# Substitutions in a minibinder against a LuxR-family regulator

The target is a two-component transcriptional regulator of the LuxR family, from Chitinophagaceae. Its site is a patch of helices and loops, against which a 67-residue minibinder lays two helices.

Target sequence: MISTAIRILIGDDHPLVTEGLSTLLSERKHLVIAGKAATGKEVLELVKTVPANVLLLDVNLPDMSGIDICLQSKKLCPELYILGLSNFSERSIILNMLHNGASGYLLKSVSIQEMVNAIEVVASGGIYLSKDAQQLLTHQEVFGPNEKPILTAREKEVLELIIQGLTSPQVATRLHISPLTVESHRKSLMQKFKANNAAVLVRKATEWGFA

Starting binder: SAEEVEEFLERLFIEVMTAANRAAKEAIKEYGGSPEERRRIRSEHIEAGLALYLELQRRIREEAARQ

Initially, binder helix 1 follows the target's G125 to L129 loop and reaches K131, Q134, L137 and T138. Helix 2 runs past the target's L98 to A102 segment toward T138. Every target residue discussed is numbered above 70, so lower numbers belong to the binder.

The structures and all effects on binding are computed predictions, not measurements. Each candidate is compared with the parent sequence, meaning the best design up to that point.

## N21->F and R61->F

With N21->F and R61->F, the modelled interaction stays about the same, and neither is kept. On helix 1, N21 hydrogen-bonds to the target's G125 backbone and rests against I127. Phenylalanine cannot make that bond, but reaches L98 as well as I127. The binder also shifts, and its T18 loses a hydrogen bond to the I127 backbone, so added packing may be offsetting lost polar contacts. Position 61, on helix 2, has no lasting contact either way.

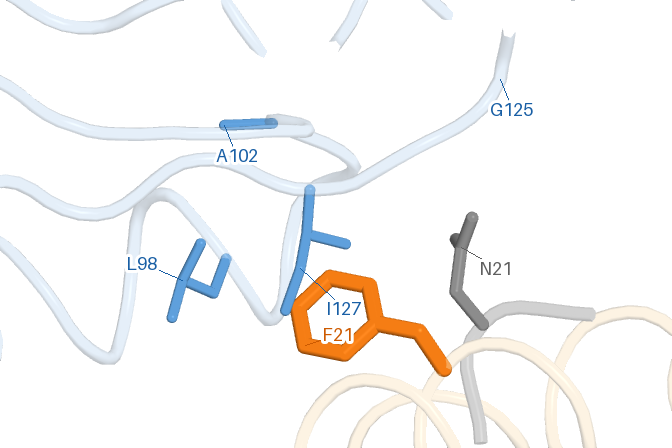
N21->F beside target L98, A102, G125 and I127, with the old side chain in gray, the new one in orange and target residues in blue. Each close-up shows one of several predicted models, with close polar atoms joined by dashes; the description keeps to bonds found in a majority of the models.

## I14->L

Making I14->L strengthens the modelled interaction, and this candidate becomes the parent sequence. Isoleucine at this helix 1 position lies against the target's Y128, while leucine meets both Y128 and Q134. The two are the same size, but leucine branches farther from the backbone, which probably helps it span the target's loop and neighbouring helix.

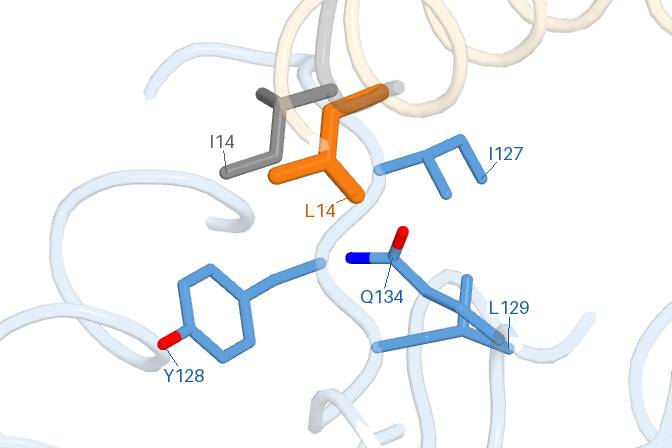
I14->L with target I127, Y128, L129 and Q134.

## L14->F and L54->K

The pair L14->F and L54->K weakens the modelled interaction and is dropped. F14 touches the target's V121 in place of Y128 and Q134, suggesting that the ring does not fit where leucine does. On helix 2, K54 keeps leucine's contact with T138 and hydrogen-bonds to the L137 backbone, but brings a positive charge close to the target's R91. Either substitution could be responsible.

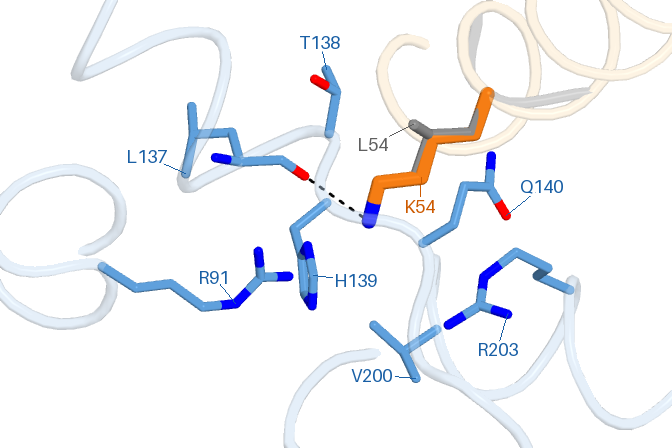
L54->K among target R91, L137, T138, H139, Q140, V200 and R203, with the old binder overlaid on the new pose.

## E10->T and R42->T

E10->T with R42->T makes little difference to the modelled interaction, so the parent sequence stands. On helix 1, T10 only grazes the target's K131, which glutamate lies against. On helix 2, R42 hydrogen-bonds to the L98 and A102 backbones and covers G101, whereas the short threonine hardly reaches that segment.

Elsewhere, binder R22 gains a hydrogen bond to the target's S124 backbone, while N21 loses its bond to G125. The contacts do not fully explain why so many losses cost so little.

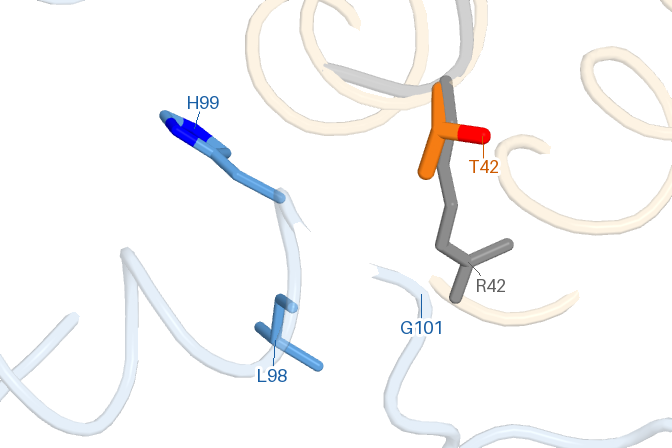
R42->T near target L98, H99 and G101, with the old binder overlaid on the new pose.

## R22->A and L54->Y

The modelled interaction gets weaker with R22->A and L54->Y, and both are discarded. Alanine removes the faint contact that R22, on helix 1, has with the target's S124 and G125. Y54 stays against T138 and adds a hydrogen bond to the L137 backbone, but binder L14 comes away from Y128. The bulky ring may disturb how the binder sits, though losing arginine could matter too.

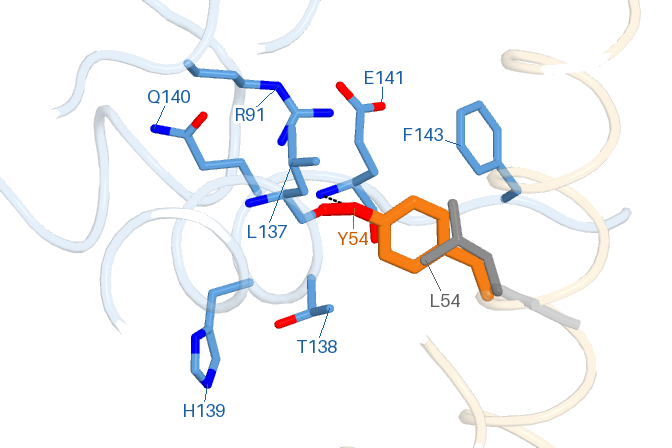
L54->Y with target R91, L137 through E141, and F143.

## M17->V and R42->S

Combining M17->V and R42->S makes the modelled interaction far weaker, and the candidate is set aside. In the parent sequence, M17 on helix 1 lies against the target's I127, and R42 bonds to the L98 and A102 backbones. The candidate cannot be placed reliably, so its contacts are unknown. Since a short threonine is tolerated at 42 alongside E10->T, suspicion falls on valine, which is shorter than methionine and less suited to a helix.

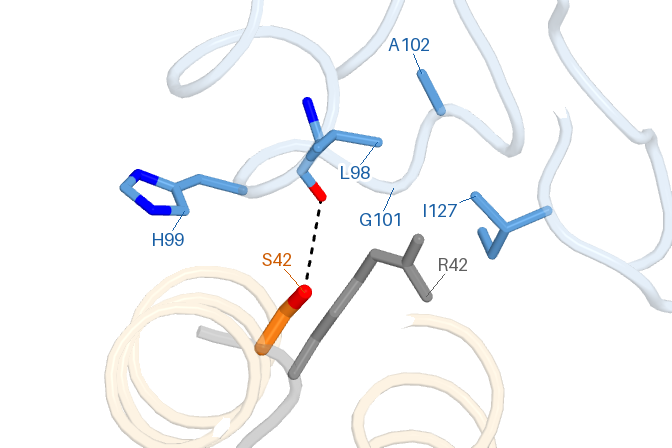
R42->S with target L98, H99, G101, A102 and I127.

## Q57->T

On its own, Q57->T gives a weaker modelled interaction, so glutamine stays. Q57, late in helix 2, brushes the target's T138, and threonine makes no consistent contact. So small a contact change is a thin explanation. Threonine's shorter reach and lower helix propensity may both contribute.

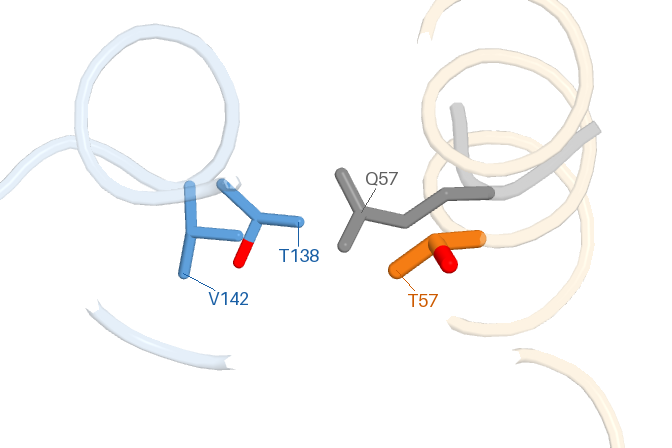
Q57->T with target T138 and V142.

## F13->H and L50->K

F13->H together with L50->K sharply weakens the modelled interaction, and neither goes forward. On helix 1, F13 nestles among the target's L129, Q134 and T138. On helix 2, L50 lightly touches R91, L137 and T138. No trustworthy pose emerges for the candidate. Plausibly this largely hydrophobic patch rejects more polar side chains, and R91 may repel the lysine, but the two effects cannot be separated.

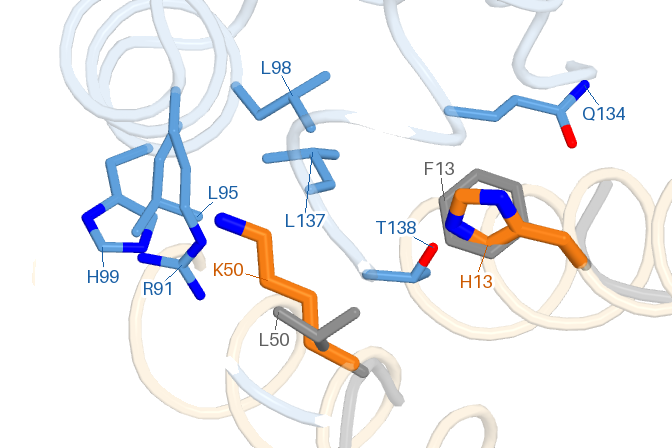
F13->H and L50->K overlaid on the parent's pose, with target R91, L95, L98, H99, Q134, L137 and T138.

## R39->Q

After R39->Q, the modelled interaction is essentially unchanged, and arginine is retained. Both side chains hydrogen-bond from helix 2 to the target's N100, and glutamine also touches L71. A neutral polar group appears to serve as well as a charged one here.

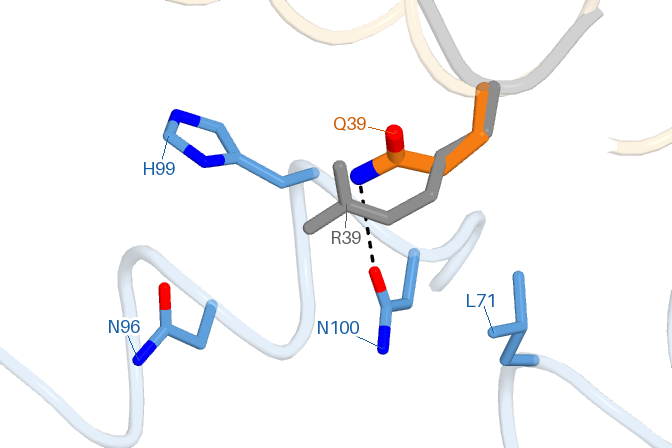
R39->Q with target L71, N96, H99 and N100.

## E10->L

E10->L leaves the modelled interaction about level and is not adopted. Leucine lies against the target's K131 just as glutamate does, presumably along the lysine's hydrocarbon stem. The negative charge at position 10 therefore looks dispensable.

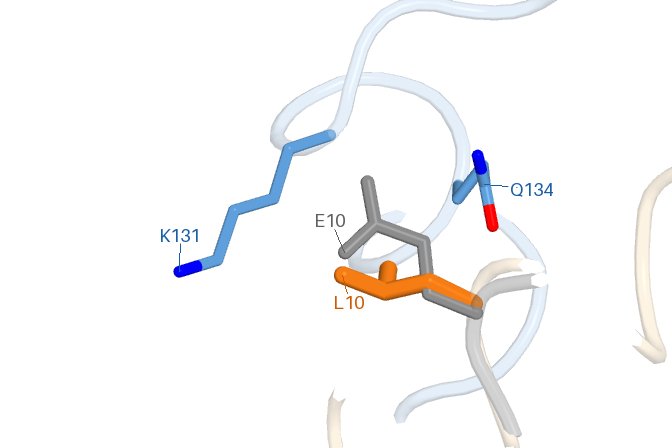
E10->L with target K131 and Q134.

## N21->A and E47->D

With N21->A and E47->D, the modelled interaction gets stronger, and both enter the parent sequence. A21 gives up the hydrogen bond to the target's G125 but still touches I127. On helix 2, D47 keeps glutamate's hydrogen bond to H99 while losing the packing against it.

The new contacts appear elsewhere: binder R22 bonds to the target's S124 backbone, and binder K25 forms a salt bridge with E79. Smaller side chains may let the helices settle more favorably, though neither substitution is tested alone.

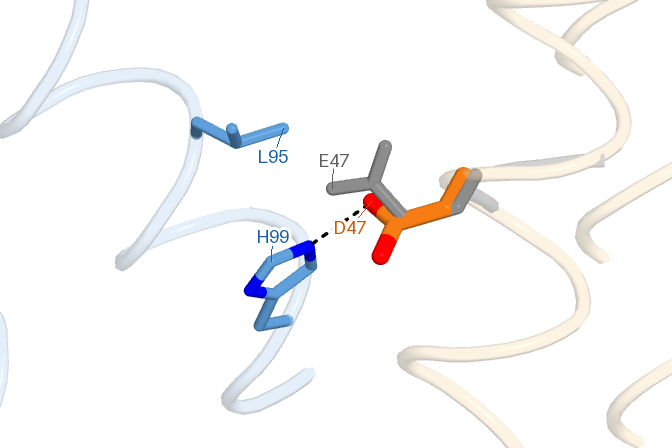
E47->D with target L95 and H99.

## L54->M

L54->M neither strengthens nor weakens the modelled interaction appreciably, so leucine remains. In this parent, L54 touches the target's T138 and F143. Methionine keeps only T138, while binder I46 picks up L98, which looks like an even trade.

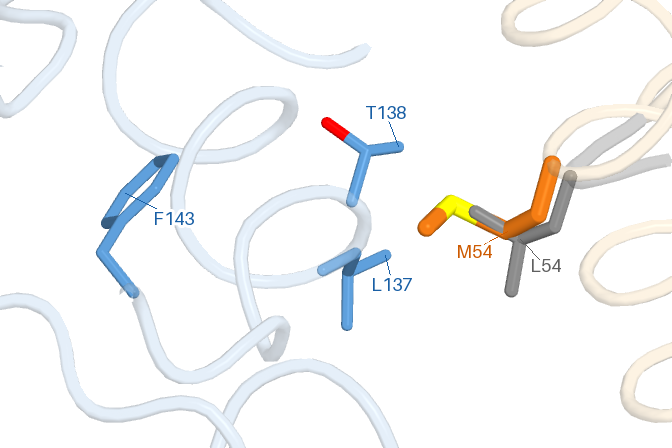
L54->M with target L137, T138 and F143.

## R39->Q in the A21, D47 background

Repeating R39->Q on the updated parent again leaves the modelled interaction much as it is, and it is not kept. Glutamine exchanges arginine's contact with the target's H99 for one with L71. The hydrogen bond to N100 persists, which may be why both residues work.

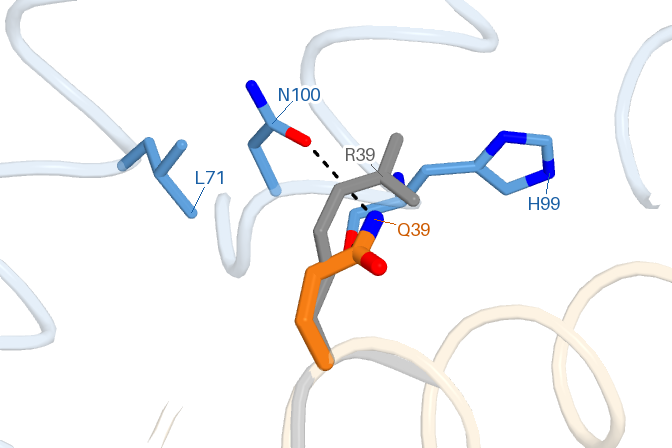
R39->Q near target L71, H99 and N100, with the old binder overlaid on the new pose.

## E10->A and Y53->H

E10->A plus Y53->H yields a stronger modelled interaction, and both are carried forward. In this parent, E10 lies against the target's K131 and forms a salt bridge with it, whereas alanine only skims K131 and Q134. On helix 2, H53 has much less contact with T138 than tyrosine does.

Meanwhile, binder Q57 gains a hydrogen bond to the T138 backbone. The smaller ring, one helical turn away, may make room for that bond, but the improvement can only be assigned to the pair.

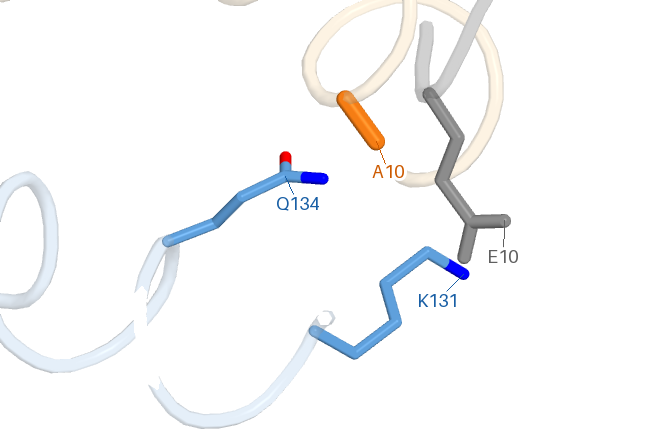
E10->A with target K131 and Q134.

## M17->L and R42->K

M17->L and R42->K together leave the modelled interaction weaker, so the parent sequence is unchanged. L17 still meets the target's I127, but K42 loses arginine's bonds to the L98 and A102 backbones. Binder F13 also parts from L129, and L50 from L137. Lysine lacks arginine's broad set of hydrogen-bond donors, yet the T42 candidate loses the same bonds without evident cost. The altered shape at 17 may therefore contribute.

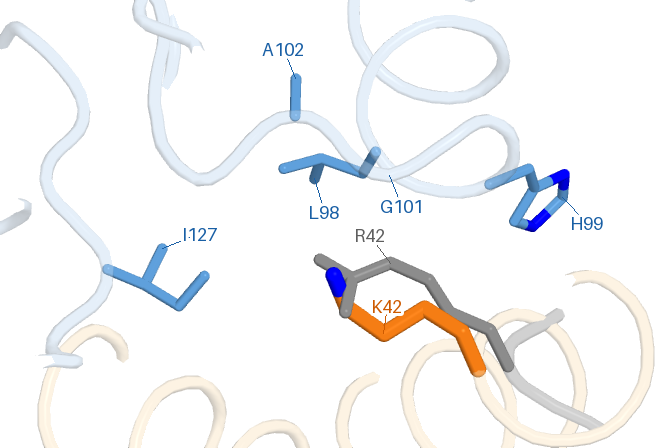
R42->K with target L98, H99, G101, A102 and I127.

## The design with E10->A, I14->L, N21->A, E47->D and Y53->H

The best design carries these five substitutions. Its modelled interaction is far stronger than the starting binder's, and its interface is predicted with confidence.

Final binder: SAEEVEEFLARLFLEVMTAAARAAKEAIKEYGGSPEERRRIRSEHIDAGLALHLELQRRIREEAARQ

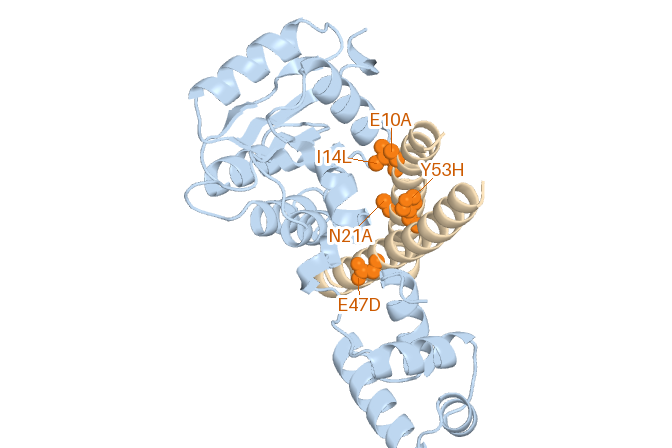
The final complex, with the target in pale blue, the binder in pale orange and side chains that differ from the start as orange spheres.

## What this target wants from a binder

The predictions favor a hydrophobic face on binder helix 1, with F13, L14 and M17 covering the target's I127 to L129 stretch and the adjoining helix. Leucine at 14 is the only gain traced to a single substitution. Around this face, binder T18 and R22 bond to the target's backbone, and K25 pairs with its E79.

On helix 2, they favor leucines at 50 and 54 against the target's L137 and T138, with methionine tolerated at 54. Polar side chains suit position 39, facing N100, and position 47, facing H99, while glutamine at 57 reaches the T138 backbone. R42 supplies further backbone bonds, though it is not always essential. Smaller residues are favored in the pairs tested, A21 with D47 and A10 with H53.

The combinations predicted to weaken binding put more polar residues at 13 and 50, replace M17 along with R42, or include phenylalanine at 14 or lysine or tyrosine at 54. These warnings all come from paired substitutions, while threonine at 57 is disfavored on its own.